# Swapping side chains on a nanobody against an FMN-binding protein

Our target is the pyridoxamine 5'-phosphate oxidase-related FMN-binding protein from Glycomycetaceae.

Target sequence: MTFTPTPRTTSLRVPEKLRYDAEEAYAILDEAYICHIGYAADGVPRVLPTAYARIGDTLYFHGSTGSRAFLNGRDNGVDVCVTVTIHDGIIFSRSWFHHSANYRCVMAHGRAYLVTDEIEKWDALAAIVDHLAPGRSEQSRPPTQKELAQTGVLALRLNEVSVKTRSGGPGEDPDDIGLPYWGGEVPLRTVALEPIPDDDTTVPVPAHLTRE

Starting nanobody, numbered sequentially along the chain: QVQLVESGGGLVQAGGSLRLSCAVSGRTSGIYFIGWFRQAPGKEREFVAGIFTRGDFTYVADSAKGRFTISRDNAKNSVYLQMDSLKPEDTALYYCAARGKLTSPGPSSVSIFAYWGQGTQVTVSS

Co-folded model of the target and the binder:
């Protein structure tokens, strides 16, 4: 399945660098932990980092992004651009001009709405917890009805989405190949380190939070 | 496979009460949410009430709010629908249904449920 290109998801400069494959977009969304939500409030651009989760073709956000203040007095919706980026490497060239980065990026546009159905909200909150570590929602207390009522969750349909990636080495000018400078890639990956228990934790680190 | 068996239906006068039971058996470890649906002749199935297998949250549809209560007994793998102040319009075939965690939102509440019972008839006479 592929997303349909729109004016907002196309590139005038390098259109061949954008892809619209839904499975590729979902894989990037499912791998990362933090997204950035861009929106405008009274004509002023703003960007907020936040945690999220995907259920099918819907992206959910919890916390300050689900508050009435984020909605800026509008009823249940706000126009957003959501990005997720995985930084795969640093690209070094013999010239300053050709330094770059390798990455996998998803950009999703649309109108985000406040979730009003309490069953949907509960499912979204469980998904947000499980996105942090598989099975985590079953290893922590679910919300009470009061907590559920007090929690704001936003939803964005994933129907206006593009993928942009870069891979490979530096784009060296041929005349630079003989220069006595290093060129290549320093690969990057995000690695979970040894868990640090909170001061009042009395149970051992559970299996779903141990490395690898 | 998961199996759902409803019981407790029957004929009751308006204003009366019934308690429906849904026994859940088989590979139940993947079951996350259990709901009651009903279908009157010539109408589509409608969601009546639901309960998550964990926590204290329950949901009852507006048409039954204040009259129906859903509960569970995890030791018996059973879900109960207590129906009080029954009305003739409550007459329907009542189904128990179950689902796991959502991997995709469906187009309707019916479509996201993977397992269904055979139904138990509730008839409310005037």
């Amino acid at each position: 399945m592929t997303f349909t290109p729109t004016p907002r998801t196309t590139s005038l400069r390098v259109p061949e660098k954008l892809r619209y494959d839904a499975e590729e977009a979902y894989a990037i969304l499912d791998e990362a932990y933090i997204c950035h939500i861009g929106y405008a409030a009274d004509g002023v651009p703003r960007v907020l980092p936040t945690a999220y989760a995907r259920i099918g073709d819907t992206l959910y956000f919890h916390g300050s992004t689900g508050s009435r203040a984020f909605l800026n007095g509008r009823d249940n919706g706000v126009d957003v651009c959501v990005t997720v980026t995985i930084h795969d490497g640093i690209i070094f060239s013999r010239s300053w001009f050709h330094h770059s980065a390798n990455y996998r990026c998803v950009m999703a546009h649309g109108r985000a709405y406040l979730v009003t159905d309490e069953i949907e909200k509960w499912d979204a909150l469980a998904a947000i917890v499980d996105h942090l570590a598989p099975g985590r929602s079953e290893q922590s207390r679910p919300p009470t009805q009061k907590e559920l009522a007090q929690t704001g969750v936003l939803a964005l349909r994933l129907n206006e989405v593009s993928v942009k990636t870069r891979s490979g080495g530096p784009g060296e000018d041929p005349d630079d190949i003989g220069l006595p400078y290093w060129g290549g890639e320093v690969p990057l990956r995000t690695v979970a380190l040894e868990p640090i228990p909170d001061d009042d934790t009395t149970v051992p680190v559970p299996a779903h939070l141990t490395r690898e | 496979q998961v199996q759902l068996v409803e019981s407790g239906g029957g004929l009751v006068q308006a204003g009366g009460s019934l308690r429906l039971s849904c026994a859940v058996s088989g590979r139940t470890s993947g079951i996350y949410f259990i709901g009651w649906f009903r279908q009157a002749p010539g109408k589509e199935r409608e969601f009546v009430a639901g309960i998550f297998t964990r926590g204290d949250f329950t949901y009852v549809a507006d048409s039954a709010k204040g009259r129906f209560t859903i509960s569970r007994d995890n030791a018996k793998n059973s879900v109960y629908l207590q129906m009080d102040s029954l009305k003739p319009e409550d007459t329907a075939l009542y189904y128990c249904a179950a689902r796991g965690k959502l991997t995709s939102p469906g187009p309707s509440s019916v479509s996201i449920f993977a397992y269904w019972g055979q139904g138990t008839q509730v008839t409310v006479s005037s």

Every structure and outcome here is a computed prediction, and none has been tested in the lab.

## 1. G55N + P105V

We begin with G55N + P105V, and computed binding goes down sharply. In the starting binder, Gly55 in CDR2 grazes target Pro142, while Pro105 in CDR3 rests against target Ile55 and Gly56. The mutant cannot be placed reliably on the target. Glycine permits unusual backbone angles and proline restricts them, so either swap might reshape its loop.

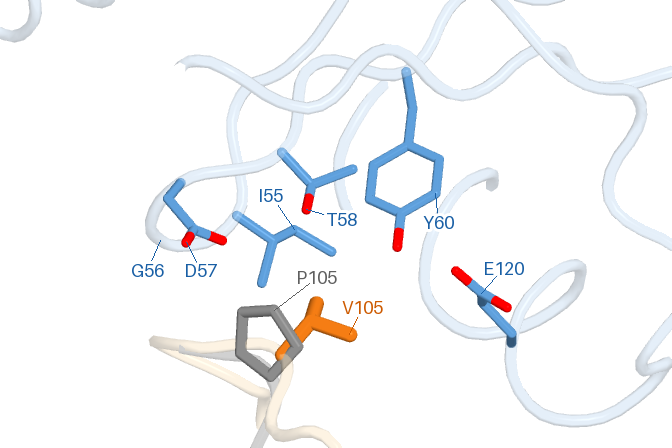
P105V near target Ile55 and Gly56, with the old side chain in gray, the new one in orange and target residues in blue. Throughout, dashed lines are the polar contacts of just the one model drawn; the text follows the consensus of the predictions, so the two can differ.

## 2. Y32N + K101Y + I112G

The mutant Y32N + K101Y + I112G is predicted to be strongly deleterious. Binder Tyr32 in CDR1 lies against target Trp122, and Lys101 in CDR3 forms salt bridges with target Asp130 and Glu138. Binder Ile112 has no lasting contact. After the swaps, no dependable binding mode remains. Removing a positive charge from an acidic patch is a plausible cause, though we cannot separate the three changes.

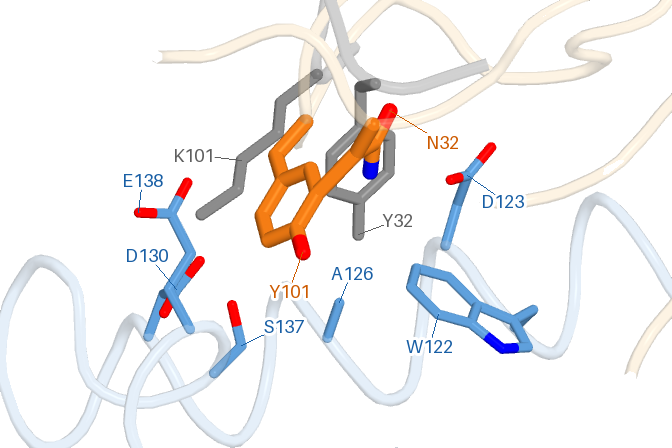
K101Y and Y32N, with target Trp122, Asp130, Ser137 and Glu138.

## 3. S108T

With S108T, in CDR3, predicted binding is improved. The serine has no stable partner, whereas threonine, larger by a methyl group, just reaches target Ile119. Nearby, binder Pro107 now meets target Ile119 and Glu120, and binder Leu102 meets target Ile55. In exchange, the binder loses the hydrogen bond from Lys101 to target Ser137 and the packing of Pro105 against target Ile55. The benefit may come from the loop settling differently. We carry S108T forward.

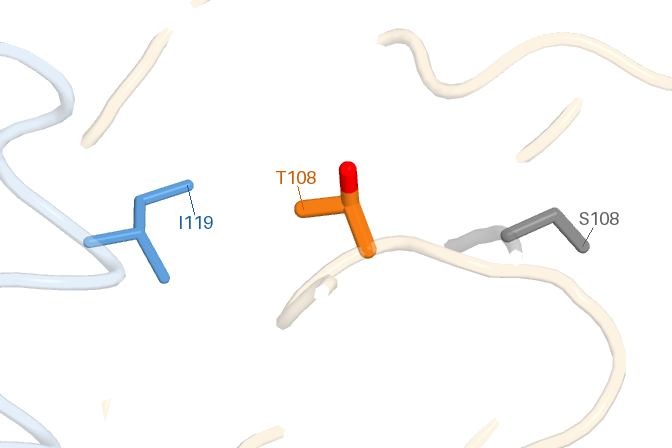
S108T beside target Ile119, with the old binder laid onto the new pose.

## 4. F52Y

Now take F52Y, in CDR2: computed binding goes down relative to the best design so far. The phenylalanine sits against Ile119, Trp122 and Asp123 on a target helix. Tyrosine adds hydrogen bonds to that Asp123 and to the backbone of Ile119, which sounds attractive. But elsewhere the backbone hydrogen bond between binder Thr103 and target Gly56 disappears, so accommodating the hydroxyl may cost more than it returns here.

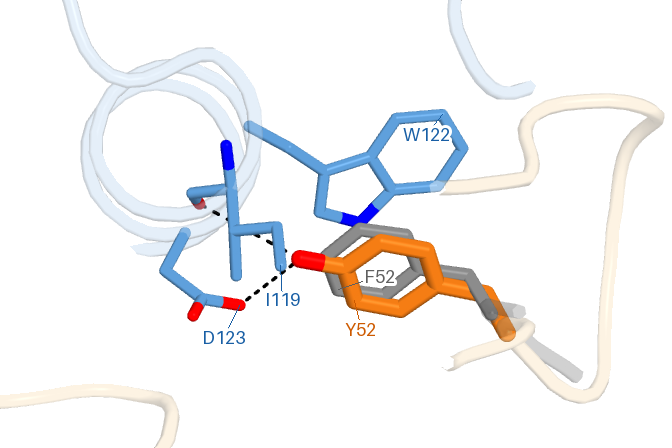
F52Y with target Ile119, Trp122 and Asp123.

## 5. Y32I + F52Y + L102W

Predicted binding is greatly reduced for Y32I + F52Y + L102W. Binder position 32 only skims the target before and after. Tyr52 makes the hydrogen bonds we just saw, and Trp102 keeps the leucine's contact with target Ile55 while hydrogen bonding to target Asp123. Binder Thr103 again loses its bond to target Gly56. These contacts do not explain so large a drop.

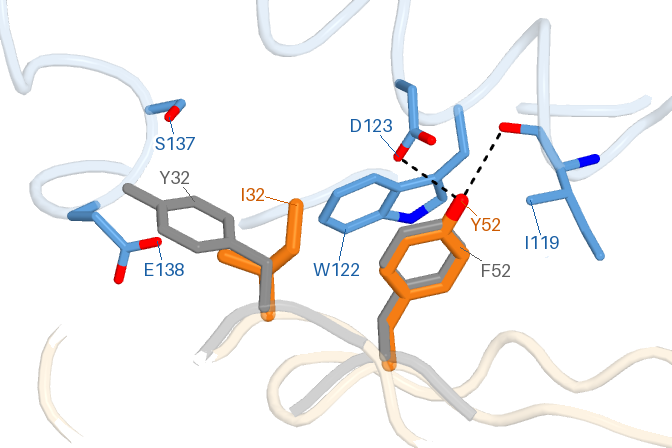
F52Y and Y32I, with target Ile119, Trp122, Asp123 and Glu138.

## 6. L102W + G106Y

The CDR3 pair L102W + G106Y is predicted to be beneficial. Where the leucine covers target Ile55 and Asp123, the broad tryptophan ring extends along the helix to Ala126, Ala127 and Asp130, probably because the small alanines leave room. Binder Tyr106 hydrogen bonds to target Arg157, where glycine had no steady partner.

Binder Phe52 loses its packing with target Asp123, and binder Thr103 its bond to target Gly56, but the gains apparently outweigh that. Either swap could be responsible, and both join S108T in the best design so far.

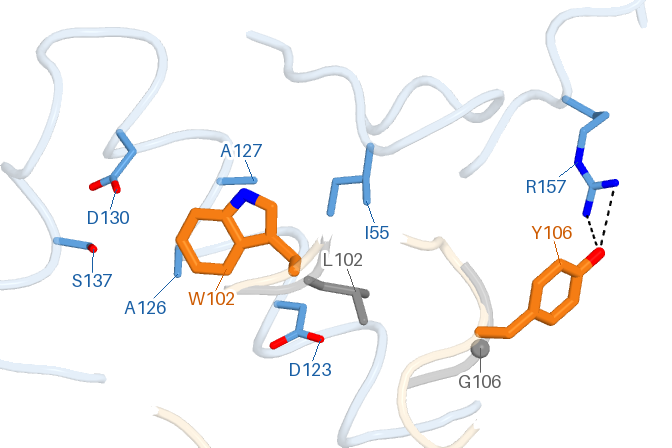
L102W and G106Y, with target Ile55, Asp123, Ala126, Ala127, Asp130 and Arg157.

## 7. Y32N + R54I

With Y32N + R54I, computed binding goes far down. Binder Arg54 in CDR2 hydrogen bonds to the backbone of target Ser137 and Ser140 and lies along Glu138 and Pro142. Isoleucine's side chain cannot donate hydrogen bonds, and it keeps only the proline contact. Binder Tyr32, by now hydrogen bonded to target Trp122, becomes an asparagine that merely brushes target Asp123. The arginine looks like the greater loss, although this mutant does not isolate it.

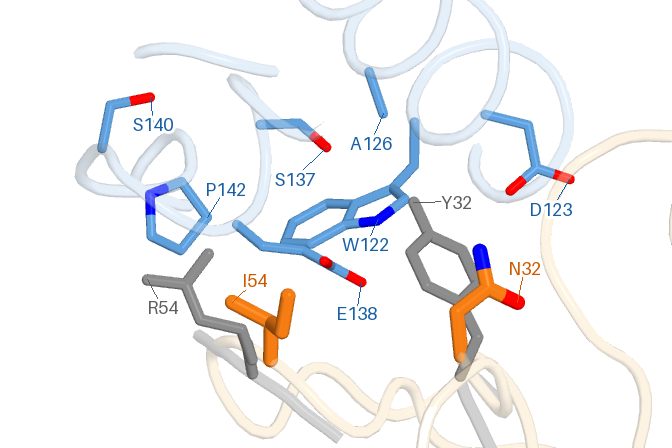
R54I and Y32N, with target Trp122, Ser137, Ser140 and Pro142.

## 8. F33G + G55E + K101R

For F33G + G55E + K101R, predicted binding is severely reduced. Beforehand, binder Phe33 in CDR1 covers target Ile119, binder Gly55 is near target Pro142, and binder Lys101 pairs with target Asp130 and Glu138. The mutant gives no trustworthy complex to inspect. Arginine keeps the charge, so I suspect the missing ring or the replaced glycine more, without being able to clear any swap.

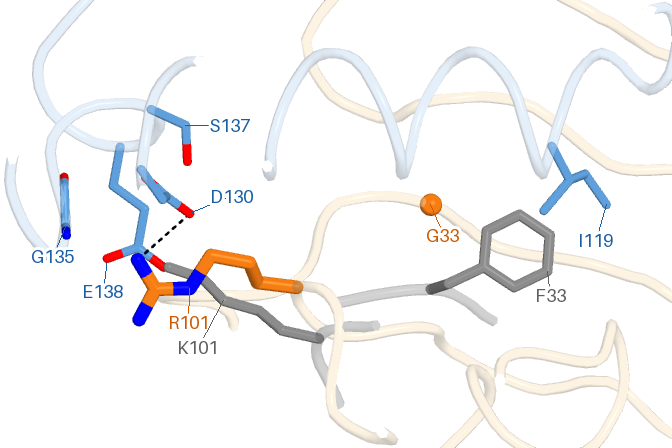
K101R and F33G, with target Ile119, Asp130 and Glu138.

## 9. G55K + T103S + P107L

Next comes G55K + T103S + P107L, which is predicted to be highly deleterious. Binder Gly55 and Thr103 make only glancing contacts, while Pro107 nestles against target Ile119 and Glu120. With the swaps, the nanobody's placement becomes uncertain. As in the first mutant, a glycine and a proline change together, so altered loop shape is a reasonable guess.

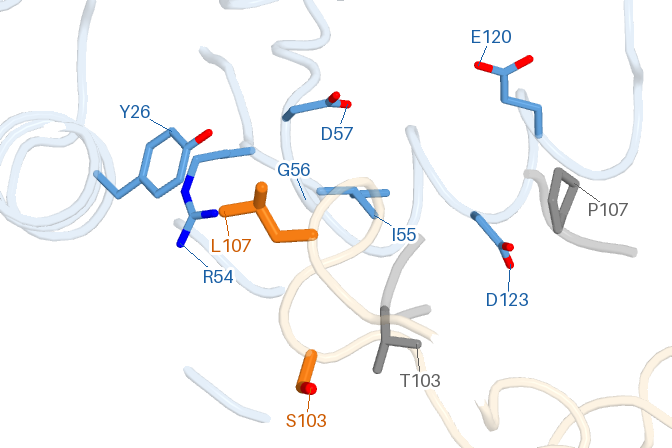
P107L and T103S near target Ile55, Gly56 and Glu120, with the mutant laid onto the earlier design's pose.

## 10. F33W + T58R + P105Y

Computed binding goes down steeply with F33W + T58R + P105Y. The binder's Phe33, Thr58 and Pro105 originally meet the target's Ile119, Gln145 and Thr58, respectively, the middle pair only lightly. Every replacement is bulkier, so crowding may be the trouble, but there is no credible pose in which to check.

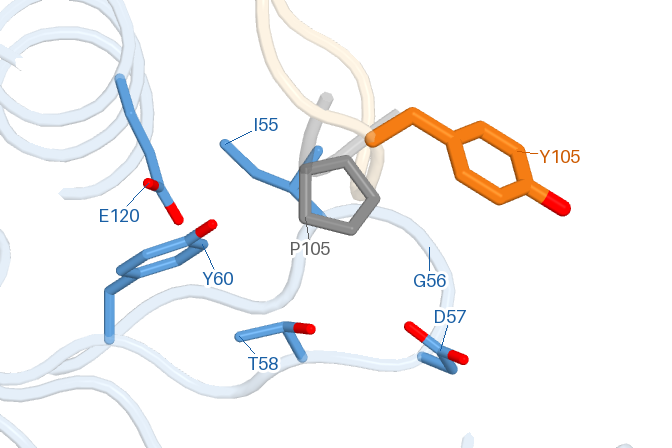
P105Y near target Ile55, Thr58 and Tyr60, with the mutant laid onto the earlier design's pose.

## 11. P105F

On its own, P105F leaves predicted binding greatly reduced. The binder's proline sits against Thr58 on a target strand, and with phenylalanine there, no well-defined complex emerges. This time we can blame one swap. Valine and tyrosine here also accompanied large drops, which suggests that CDR3 depends on proline's compact ring and constrained backbone, and that hydrophobicity is no substitute.

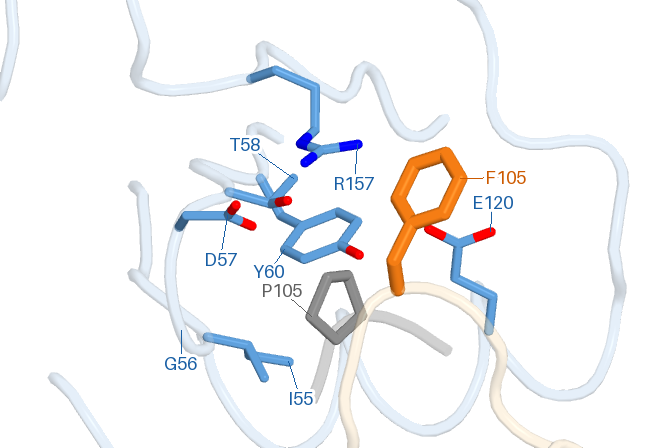
P105F with target Ile55, Thr58, Tyr60 and Arg157.

## 12. Y32I

The single swap Y32I is predicted to be neutral. The tyrosine's hydrogen bond to target Trp122 goes, and isoleucine only grazes target Asp123. Meanwhile, binder Asp56 gains a hydrogen bond to the backbone of target Gln145. Perhaps these changes cancel, or perhaps neither matters much. The best design so far keeps Tyr32.

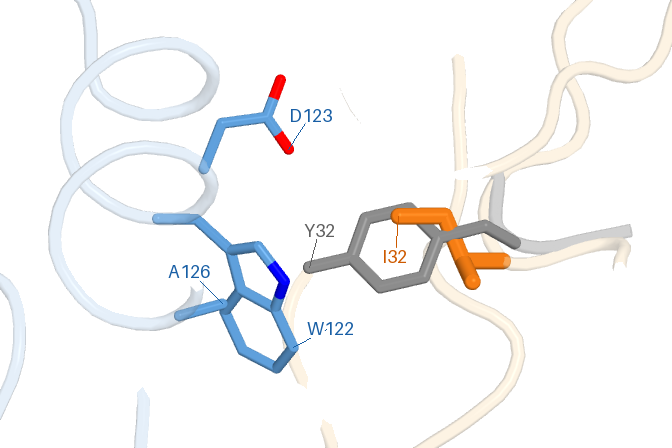
Y32I with target Trp122, Asp123 and Ala126.

## 13. G30S + F52Y

With G30S + F52Y, predicted binding is essentially unchanged. Binder position 30, in CDR1, has no steady target contact either way. Tyr52 again hydrogen bonds to target Asp123 and the Ile119 backbone. Why is there no penalty, as there was in mutant 4? Possibly because the binder's Thr103 bond is already gone, though Ser30 could also contribute. We do not adopt this mutant.

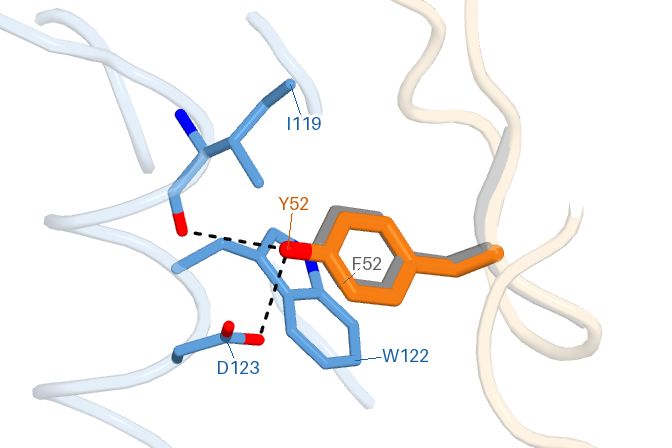
F52Y beside target Ile119, Trp122 and Asp123.

## 14. G55V + F57D + Y59L

The CDR2 swaps G55V + F57D + Y59L send computed binding a long way down. Binder Phe57 spreads across target Glu118, Trp122, Gln145 and Leu148, and binder Tyr59 leans on target Ile119. The mutant has no convincing binding mode. Aspartate would remove a broad nonpolar surface and put a negative charge near target Glu118, a likely mismatch. Losing the binder's Tyr59 ring or flexible Gly55 may add to the damage.

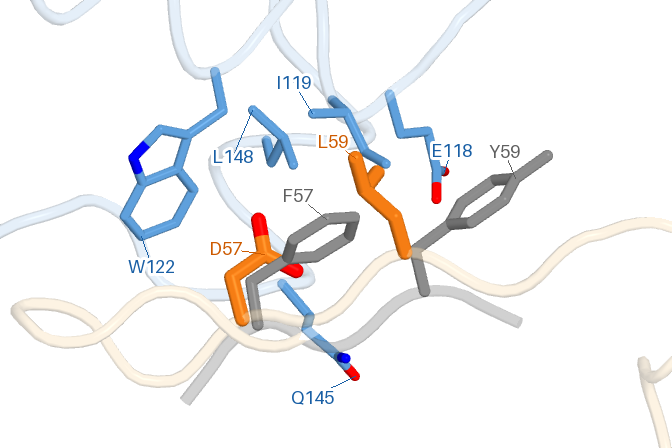
F57D and Y59L near target Glu118, Ile119, Trp122 and Leu148, with the mutant laid onto the earlier design's pose.

## 15. G30S + Y32I + F52Y

Combine G30S + Y32I + F52Y, and computed binding goes up. Binder Tyr52 stays against target Trp122 and hydrogen bonds to Asp123 and the Ile119 backbone. Binder Ile32 trades the tyrosine's hydrogen bond for light contact with target Trp122 and Asp123, and binder Ser30 still has no steady partner. The bond from binder Asp56 to the backbone of target Gln145 appears again.

These swaps were neutral when split between mutants 12 and 13. A smaller residue at 32 might help Tyr52 settle against the same helix, but the contacts do not establish that. All three enter the best design so far.

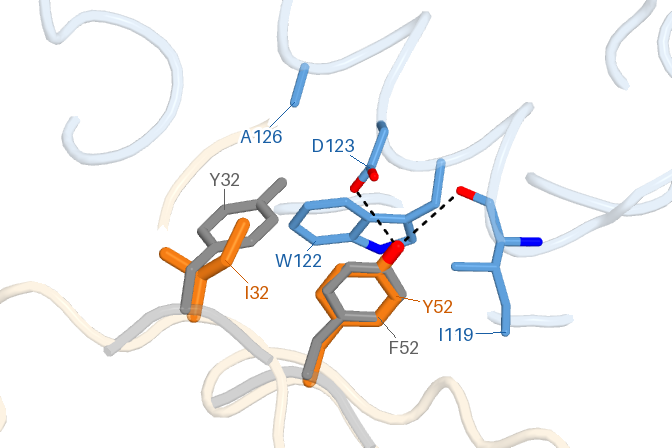
F52Y and Y32I, with target Ile119, Trp122, Asp123 and Ala126.

## 16. I34V + S111D

The mutant I34V + S111D leaves predicted binding about the same. Neither binder position, 34 in CDR1 or 111 in CDR3, holds a contact with the target before or after, which probably explains why a shorter side chain and an added charge are tolerated. Neither swap is kept.

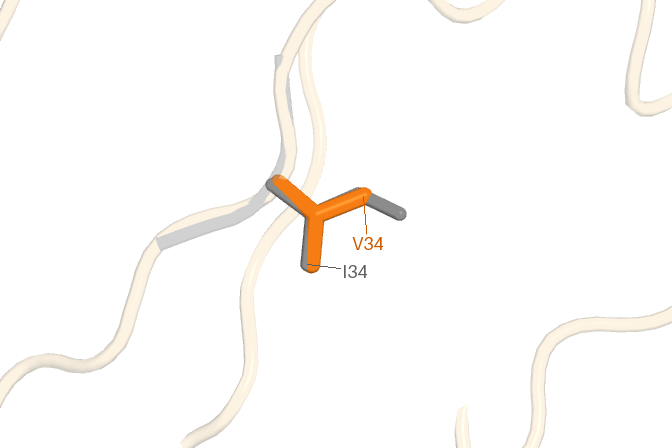
I34V, with no target residue close enough to be drawn.

## What the predictions favor

The best design overall is mutant 15, carrying G30S + Y32I + F52Y + L102W + G106Y + S108T. Its interface is confidently modelled, and its predicted binding is greatly improved over the start.

Final sequence: QVQLVESGGGLVQAGGSLRLSCAVSGRTSSIIFIGWFRQAPGKEREFVAGIYTRGDFTYVADSAKGRFTISRDNAKNSVYLQMDSLKPEDTALYYCAARGKWTSPYPTSVSIFAYWGQGTQVTVSS

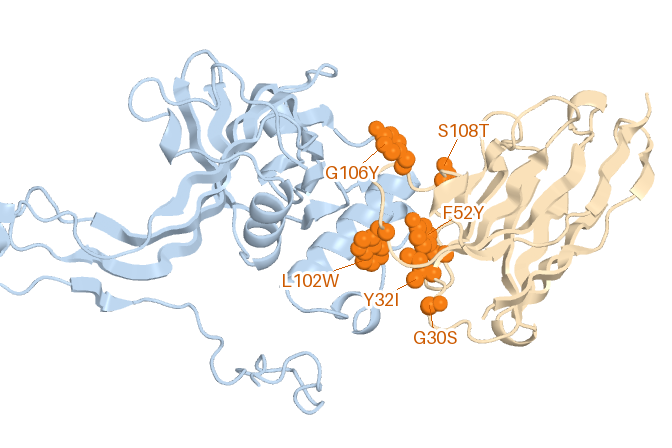
The whole final complex, with the target in pale blue, the binder in pale orange and side chains that differ from the start as orange spheres.

So what does this target want? The predictions favor nonpolar cover around its Ile119 and Trp122, supplied by the binder's aromatic Phe33, Phe47, Tyr52, Phe57 and Tyr59, with help from Pro107 and Thr108. Tyrosine at 52 pays off only alongside Ser30 and Ile32 in these mutants. A broad ring at binder 102 and a tyrosine at 106 reaching target Arg157 are favored as a pair.

Around that core, the modelled interface uses positive side chains: binder Arg99 for target Asp123, binder Lys101 for target Asp130 and Glu138, and binder Arg54 for the target backbone at Ser137 and Ser140. Binder Asp56 and Thr58 add hydrogen bonds to target Gln145.

The clearest thing to avoid is replacing binder Pro105. The predictions also argue for keeping the binder's Gly55 and Pro107, its rings at 33, 57 and 59, and its charges at 54 and 101, although that evidence comes only from mutants with several swaps at once.